# Nanobody recognition of a HicB-like antitoxin

The target was a bacterial protein containing a HicB-like antitoxin domain.

Target sequence: MKFIYPAVFKKKTDGGYAAYFPDLEFCEASGETLDDAIDNANEAARTWITVELEEDEPILPHVSDPEDILLAEDELIRNISVNIRFYEGWDE

Starting nanobody, numbered sequentially along the chain: EVQLVESGGGLVQPGGSLRLSCAASGFSFSDDLSIGWVRRAPGKGEELVARYSTLFDSTSYADSVKGRFTISADISKNTAYLQMNSLRVEDTAVYYCARGPGAVPLRIRLIDYWGQGTLVTVSS

A model of the two together, with the target as the first chain:
């Protein structure tokens, strides 16, 4: 299954990037470059969604429209696409 | 070796306050991670009541404690705190400091290190 959530990237004072997801509570990532931070944000979102989908009654959040998200001057936004595979017999 | 050492528990009357401390060693709060407080009431399961993320200084709280408890961290002392105000009898529990990854939902099963716990008793 494919999931898409916007992530906000903020330039850090030490030269890297930090990211959070407006719709995924407590889902955060960082990297030394924007590309690294995007890769790590993808991994963070995959983990976040996988953990939620393993609940008895999973509830995935609404997906914000990136155009509706107010950005500070040092912020940018990217849609993060996540593919999650389900294995037959995975019941927890 | 990673260690988390809790202190500050005790006996307090309803409406009272306590501050719990969690001194960490073997890792730094300057790393990208989360610290949380889990409580276990007698005969009940575990509840993650507060979480702090080091990356954005983000916090989250269980609805049962929101507005009454405040989690914080002092990086220079490598110590996390839980300020507990307006305590109620139902807050009686053993409180554990816990470390988890910073990038996942607040879930007890993802905690990789636990402290020994500190007992908080709220009673008249």
């Amino acid at each position: 299954m494919k999931f898409i959530y916007p992530a906000v990237f903020k330039k850090k004072t030490d030269g890297g990037y930090a990211a959070y997801f407006p719709d995924l509570e407590f889902c955060e990532a960082s990297g030394e470059t924007l590309d690294d931070a995007i890769d790590n944000a993808n991994e963070a979102a995959r983990t976040w969604i996988t953990v939620e989908l393993e609940e008895d009654e999973p509830i995935l959040p609404h997906v914000s429209d990136p155009e509706d998200i107010l950005l500070a001057e040092d912020e940018l936004i990217r849609n993060i696409s996540v593919n999650i595979r389900f294995y037959e017999g995975w019941d927890e | 070796e990673v260690q988390l050492v809790e202190s500050g528990g005790g006996l307090v009357q309803p409406g009272g306050s306590l501050r719990l401390s969690c001194a960490a060693s073997g890792f730094s709060f300057s790393d990208d991670l989360s610290i949380g407080w889990v409580r276990r009431a007698p005969g009940k399961g575990e509840e993650l009541v507060a979480r702090y993320s080091t990356l954005f200084d983000s916090t989250s709280y269980a609805d049962s404690v929101k507005g009454r408890f405040t989690i914080s961290a002092d990086i220079s002392k490598n110590t996390a705190y839980l300020q507990m105000n307006s305590l109620r009898v139902e807050d009686t529990a053993v409180y554990y400091c816990a470390r988890g990854p910073g990038a996942v939902p607040l879930r007890i099963r993802l905690i990789d290190y636990w402290g020994q716990g500190t007992l908080v008793t709220v009673s008249s």

Every structure and binding outcome described here was predicted by computation, and none was measured.

## 1. F56->R

In the starting nanobody, F56 of CDR2 lay against the target's strand residues A18, A19, Y20 and E28. Modelling F56->R suggested much poorer binding. The variant could not be placed reliably on the target, but a flexible, charged side chain was probably a poor replacement for a phenyl ring on this largely nonpolar patch.

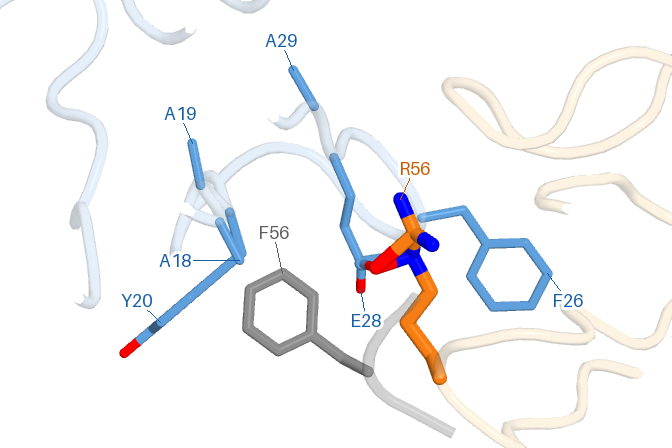
F56->R is shown with the old side chain in gray, the new one in orange, and target residues A18, A19, Y20, F26, E28 and A29 in blue. The close-ups each come from a single predicted structure, whose polar contacts are dashed; a bond that most other predictions lack is treated as absent in the text.

## 2. F56->V

The same ring, resting on target A18, A19, Y20 and E28, was exchanged for a small branched side chain. When F56->V was introduced, the predicted complex was far weaker. No dependable binding geometry emerged. Valine is nonpolar, so the loss suggested that hydrophobicity alone was insufficient here.

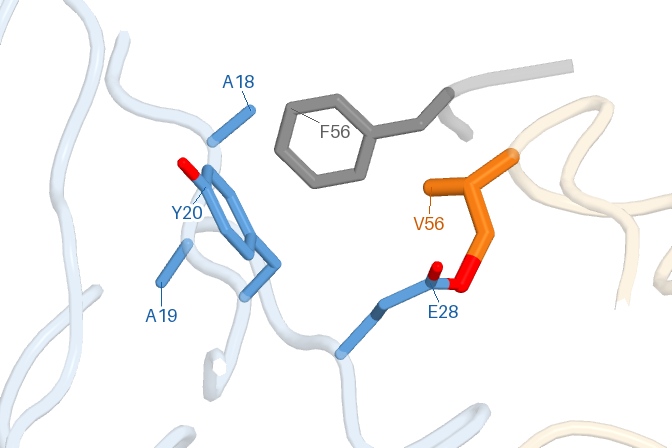
F56->V is shown beside target A18, A19, Y20 and E28.

## 3. F56->I

Isoleucine, one carbon larger than valine, next replaced binder F56 over the target's strands. The predicted affinity of the F56->I variant came out behind the parent's. Its placement was also uncertain, but the penalty was smaller than with valine, perhaps because the extra bulk replaced more of the ring's surface.

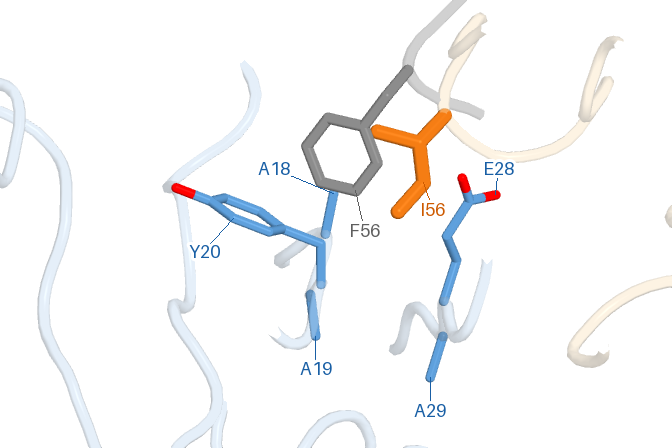
F56->I is shown with target A18, A19, Y20, E28 and A29.

## 4. L55->S

The neighbouring CDR2 residue, L55, touched target A18, E28, A29 and S30. Per the model, binding after L55->S moved downward relative to the parent. The new contacts could not be assigned, though a short, polar serine would probably cover less of the strand surface than leucine had.

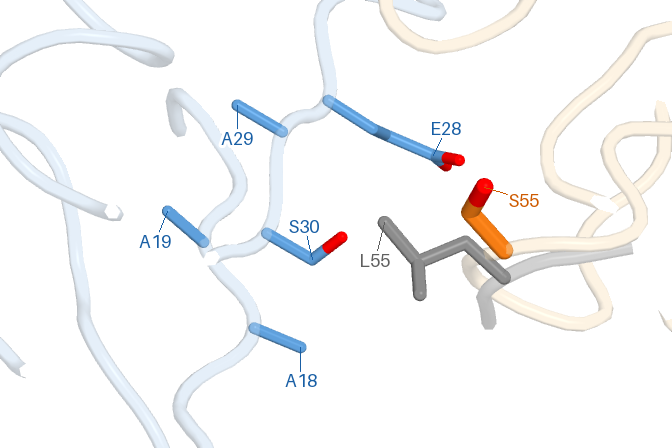
L55->S is laid onto the parent's pose, with target A18, A19, E28, A29 and S30.

## 5. L106->F

L106 in CDR3 had no consistent contact with the target. Modelling L106->F suggested better binding, and this variant became the parent.

The new ring only grazed target F26. Elsewhere, binder R51 gained a salt bridge to target E25, and binder P105 settled against A44 and T47 of the target's helix. Binder L55 and S58 lost their packing against target E28 and F26, respectively. The benefit may therefore have been indirect, with the larger side chain helping to seat CDR3.

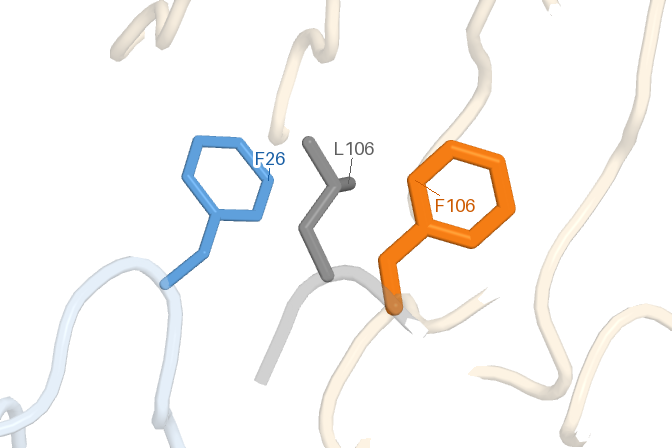
L106->F is shown near target F26, with the old binder laid onto the new pose.

## 6. S58->M

S58 in CDR2 formed a hydrogen bond to target E28. With S58->M introduced, the modelled complex was weaker.

Methionine merely brushed target F26 and E28. Binder R51 lost its salt bridge and binder L55 left target A18 and S30, although CDR3 gained contacts with target V51 and E55. A small hydroxyl group probably suited the nearby carboxylate better than a long side chain unable to donate a hydrogen bond.

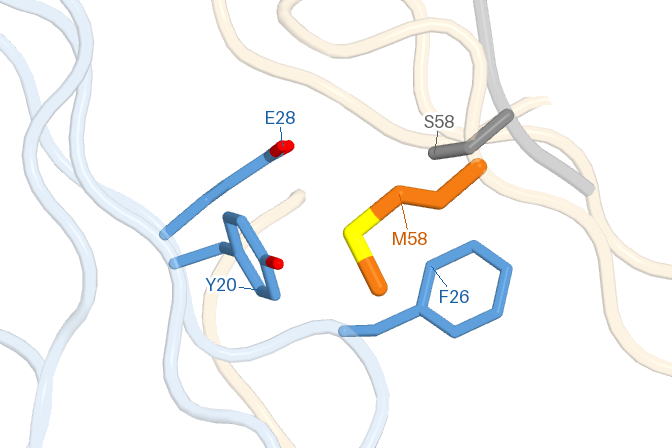
S58->M is shown beside target Y20, F26 and E28.

## 7. Y52->H

Y52 in CDR2 made only glancing contact with target F26. Set against the parent, the computed affinity of the Y52->H variant came out about even, and the substitution was not kept. Histidine touched target F26 just as lightly, suggesting that a smaller, more polar ring could fill the same role.

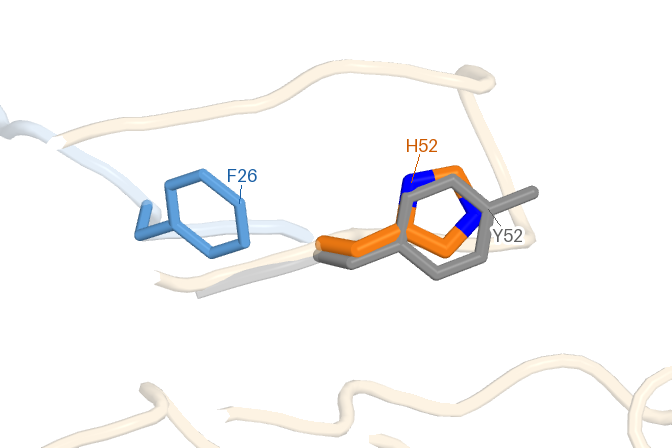
Y52->H is shown with target F26.

## 8. V104->I

V104 in CDR3 had touched target T47 in the starting design but had no persistent partner in the parent. Per the model, binding after V104->I moved neither clearly up nor down, and valine stayed.

Isoleucine found no lasting contact either, but the nanobody shifted. Its R51 exchanged target E25 for E28, its S53 lost target F26 and E28, and its L48 and F56 reached target F26 and A29, respectively. These gains and losses may have cancelled.

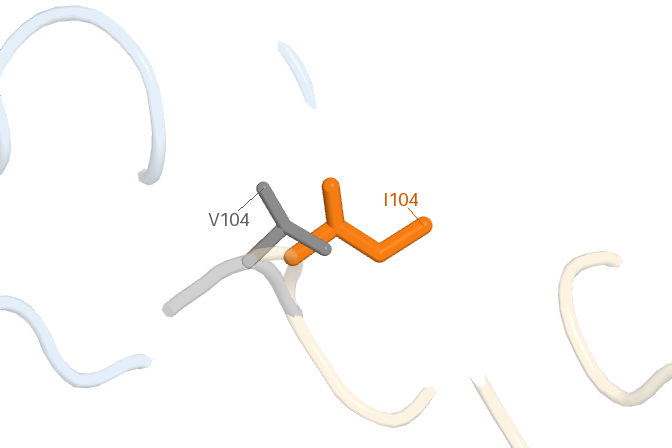
V104->I is shown with no target residue close enough to be drawn.

## 9. R51->F

R51 in CDR2 formed a salt bridge with E25 and lay against F26, both in a target loop. Modelling R51->F suggested poorer binding. Phenylalanine kept the contact with target F26, but the salt bridge disappeared, as did a hydrogen bond from binder S60 to target E25. Nonpolar packing apparently could not replace these polar interactions.

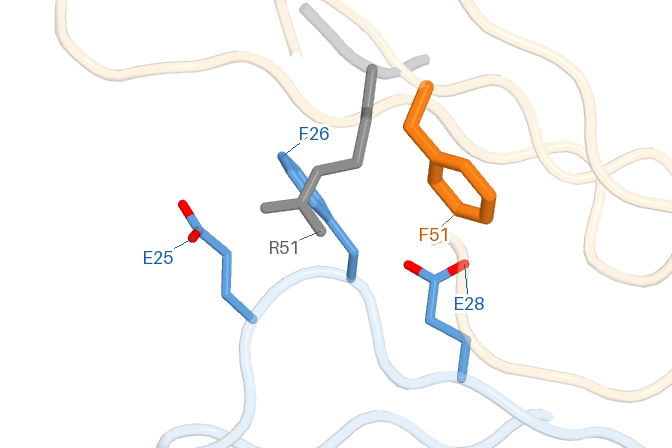
R51->F is shown beside target E25, F26 and E28.

## 10. R51->Y

Tyrosine placed a ring with a hydroxyl where binder R51 had engaged target E25 and F26. When R51->Y was introduced, the predicted complex was weaker.

The ring met target F26, but target E25 again lost its bonds to binder positions 51 and 60, and packing was both gained and lost elsewhere. A neutral hydrogen-bond donor seemed an inadequate substitute for arginine's charged tip.

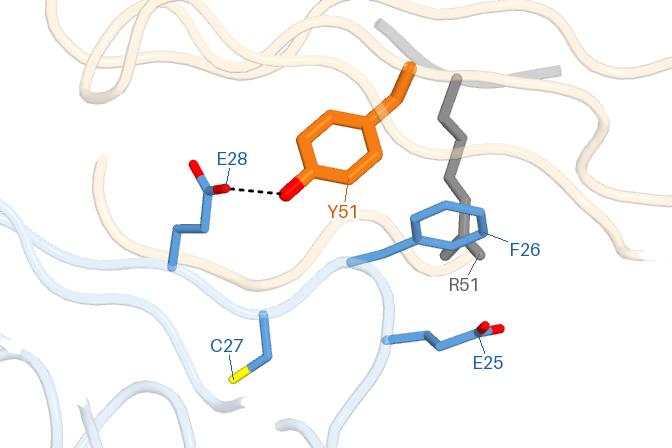
R51->Y is shown with target E25, F26, C27 and E28.

## 11. F56->Y

This substitution added a hydroxyl to the binder ring that covered target A18, A19, Y20 and E28. In predicted affinity, the F56->Y variant came out behind the parent.

Tyrosine lay against target E28 and A29 in a shifted complex. Binder R51 lost its salt bridge and binder S53 its hydrogen bond, while CDR3 gained contacts with target V51 and E55. The original site may have had no room or partner for the hydroxyl.

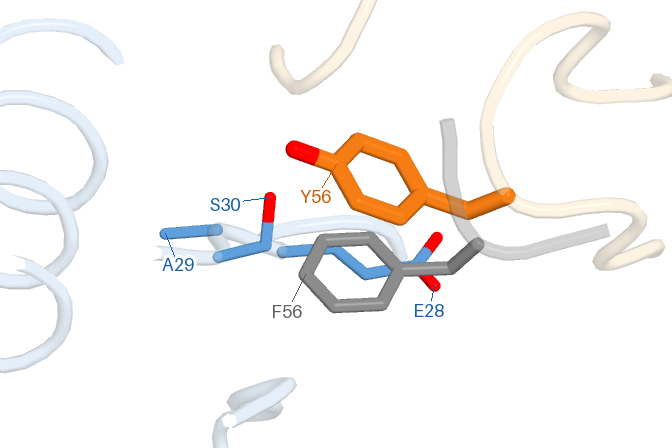
F56->Y is shown with target E28, A29 and S30, with the old binder laid onto the new pose.

## 12. F56->V

Valine again replaced binder F56, which still rested on target A18, A19, Y20 and E28 in the parent carrying F106. Per the model, binding after F56->V moved sharply downward. As before, no reliable arrangement was found, so the change in CDR3 had apparently not relieved the need for the CDR2 ring.

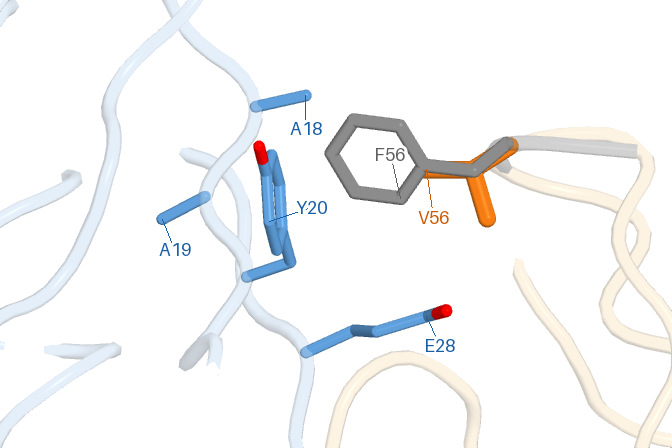
F56->V is laid onto the parent's pose, with target A18, A19, Y20 and E28.

## 13. Y52->A

Alanine removed the ring of binder Y52, which only skimmed target F26. Modelling Y52->A suggested poorer binding, and the variant's position on the target was uncertain. So light a contact did not explain the loss. Since histidine had been tolerated, a ring here may have supported the shape of CDR2.

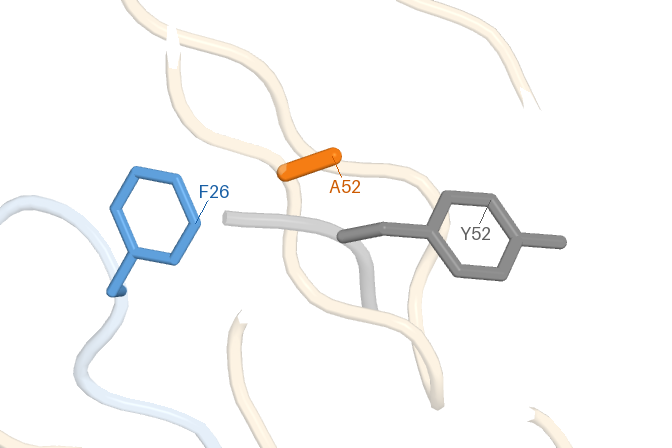
Y52->A is shown near target F26.

## 14. R51->E

This substitution reversed the charge of binder R51, the partner of target E25 and F26. With R51->E introduced, the computed complex was weaker.

Glutamate still touched target F26 but could not pair with E25, and may have repelled it. Binder P105 and L110 also lost contacts with the target's helix. Together with the aromatic replacements, this pointed to positive charge as the useful property at position 51.

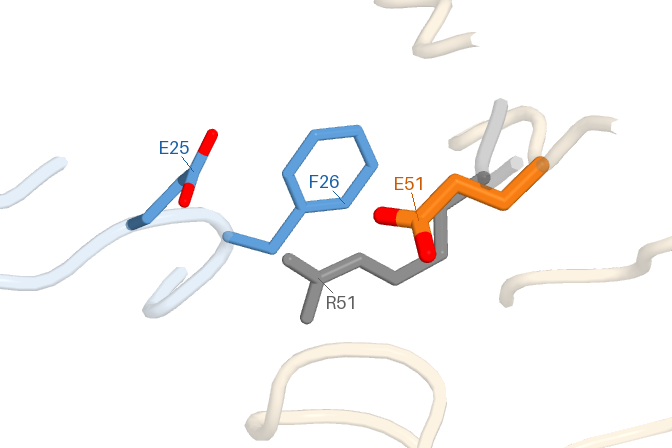
R51->E is shown beside target E25 and F26.

## 15. D32->G

D32 in CDR1 formed a salt bridge with K12 on a target strand. The predicted affinity of the D32->G variant fell behind that of the parent.

Glycine made no stable contact, and binder P105 moved from target A44 and T47 to V51. Loss of the charge pair was the simplest explanation, although greater backbone flexibility could have contributed.

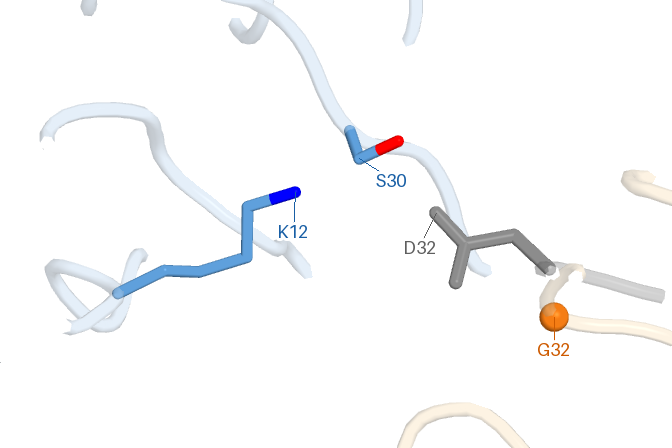
D32->G is shown with target K12 and S30.

## 16. R109->P

R109 in CDR3 formed a salt bridge with target E54. Per the model, binding after R109->P moved upward, and the substitution was carried forward alongside F106.

Proline rested on V51 of the target's helix, and the nanobody shifted. Its R51 switched from target E25 to E28, and its L48 and F56 gained packing while its S53 and L55 lost some. A nonpolar contact and a stiffer loop may have outweighed the lost bridge to target E54, although the rearrangement made the cause hard to isolate.

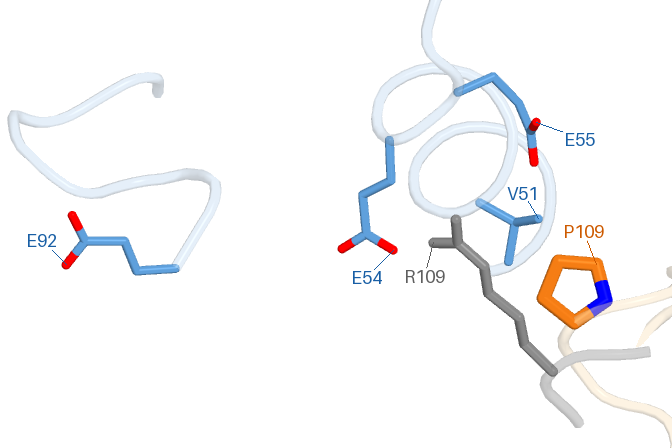
R109->P is shown with target V51, E54, E55 and E92.

## 17. A103->N

A103 in CDR3 had no regular partner on the target. Modelling A103->N suggested better binding, and this variant became the parent.

Asparagine reached target A29 and N40 and formed a hydrogen bond to the backbone of target S30. The complex shifted again: binder D32 engaged target K12 and S30, and binder R51 returned from target E28 to E25. The amide probably supplied both the reach and the polar group that alanine lacked, anchoring CDR3 between a strand and the helix.

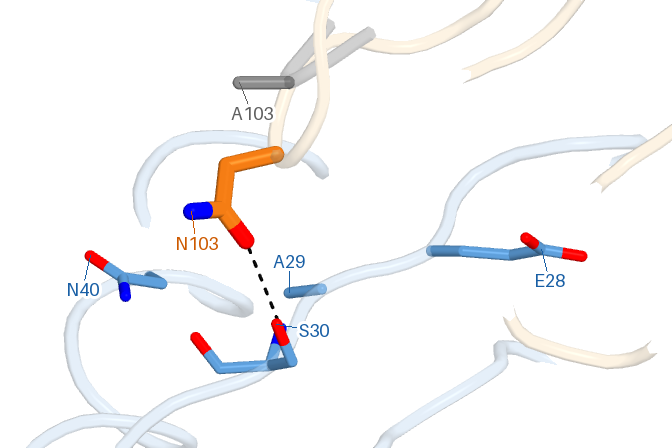
A103->N is shown beside target E28, A29, S30 and N40.

## 18. F56->R

Arginine was revisited in the parent carrying N103, F106 and P109, whose F56 covered target A18, A19, Y20 and E28. When F56->R was introduced, the predicted complex was weaker.

This time arginine had a defined position, lying along target A18 and Y20 and forming a salt bridge with E28. Binder R51 also turned to target E28, and binder D32 lost target K12 and S30. The altered CDR3 may have softened the penalty seen in the first variant, but the new charge pair did not appear to compensate for the ring.

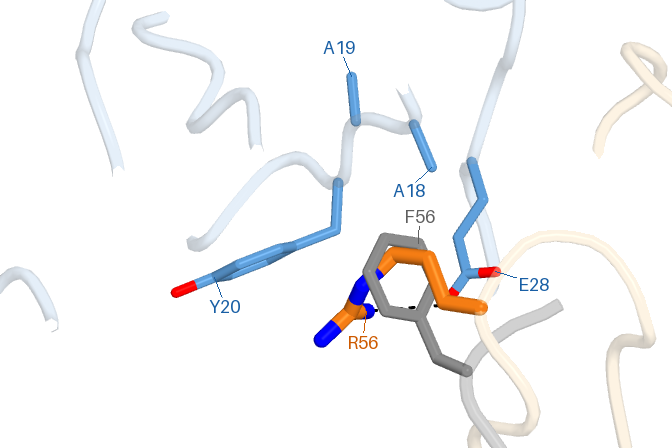
F56->R is shown with target A18, A19, Y20 and E28.

## 19. P105->T

P105 in CDR3 nestled among the target's loop residue C27 and helix residues A44, T47 and W48. The predicted affinity of the P105->T variant came out far behind the parent's.

Threonine retained only target W48, and binder N103 lost target N40. New contacts in CDR2 did not make up the difference. Proline's compact ring probably both filled this mostly nonpolar site and held the surrounding loop in shape.

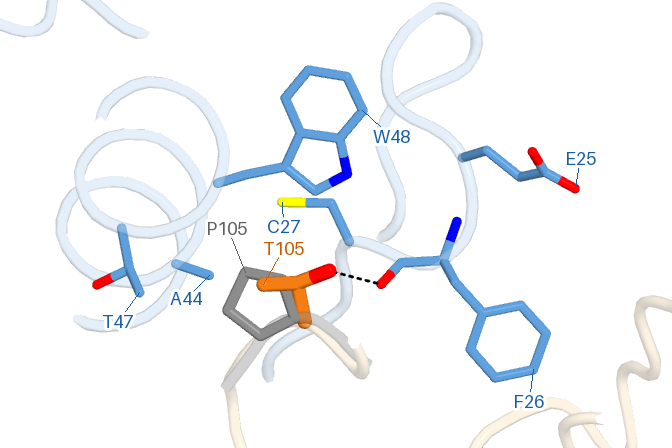
P105->T is shown with target E25, F26, C27, A44, T47 and W48.

## What the predictions favored

The best design was variant 17, which carried A103->N + L106->F + R109->P. It was predicted to bind far better than the starting nanobody, and its interface was modelled with confidence.

Final sequence: EVQLVESGGGLVQPGGSLRLSCAASGFSFSDDLSIGWVRRAPGKGEELVARYSTLFDSTSYADSVKGRFTISADISKNTAYLQMNSLRVEDTAVYYCARGPGNVPFRIPLIDYWGQGTLVTVSS

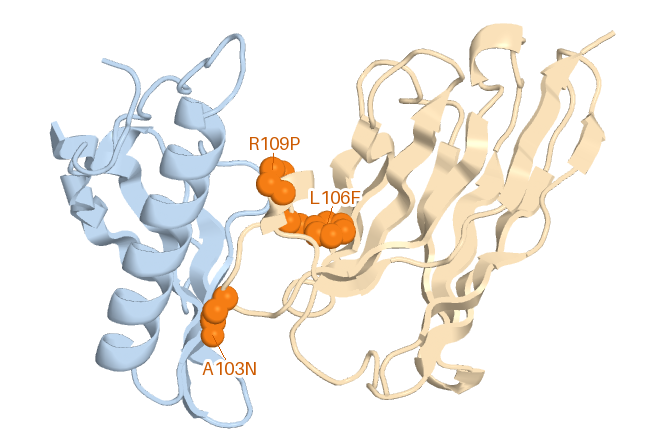
The final complex is shown with the target in pale blue, the binder in pale orange, and the side chains that differ from the start as orange spheres.

On the target's strands, the predictions favored nonpolar cover from CDR2: phenylalanine at 56 over target A18, A19, Y20 and E28, with leucine beside it at 55. Smaller aliphatic residues, arginine and even tyrosine all fared worse at 56, as did serine at 55.

Along the target's helix, they favored compact, nonpolar CDR3 residues, notably proline at 105 against target A44, T47 and W48, and proline at 109 against target V51. Binder R107 and L110 also contacted this helix, the former pairing with target E52, but neither was varied. Asparagine was preferred to alanine at 103, where it bonded to the target's backbone. Phenylalanine was preferred to leucine at 106, which in the final complex met target F26 through packing and a backbone hydrogen bond.

Around these patches, the predictions favored complementary polar groups: aspartate at 32 for target K12, arginine at 51 for target E25, and serine over methionine at 58, near target E28. Binder S53 and S60, also unvaried, supplied hydrogen bonds to target E28 and E25, respectively.

The changes to avoid, by these predictions, were replacing the binder's F56 or P105, removing the charge at 32, removing or reversing it at 51, and stripping the ring from 52. Salt bridges alone were a poor guide, since modelled binding improved when one was given up at 109 and declined when one was gained at 56.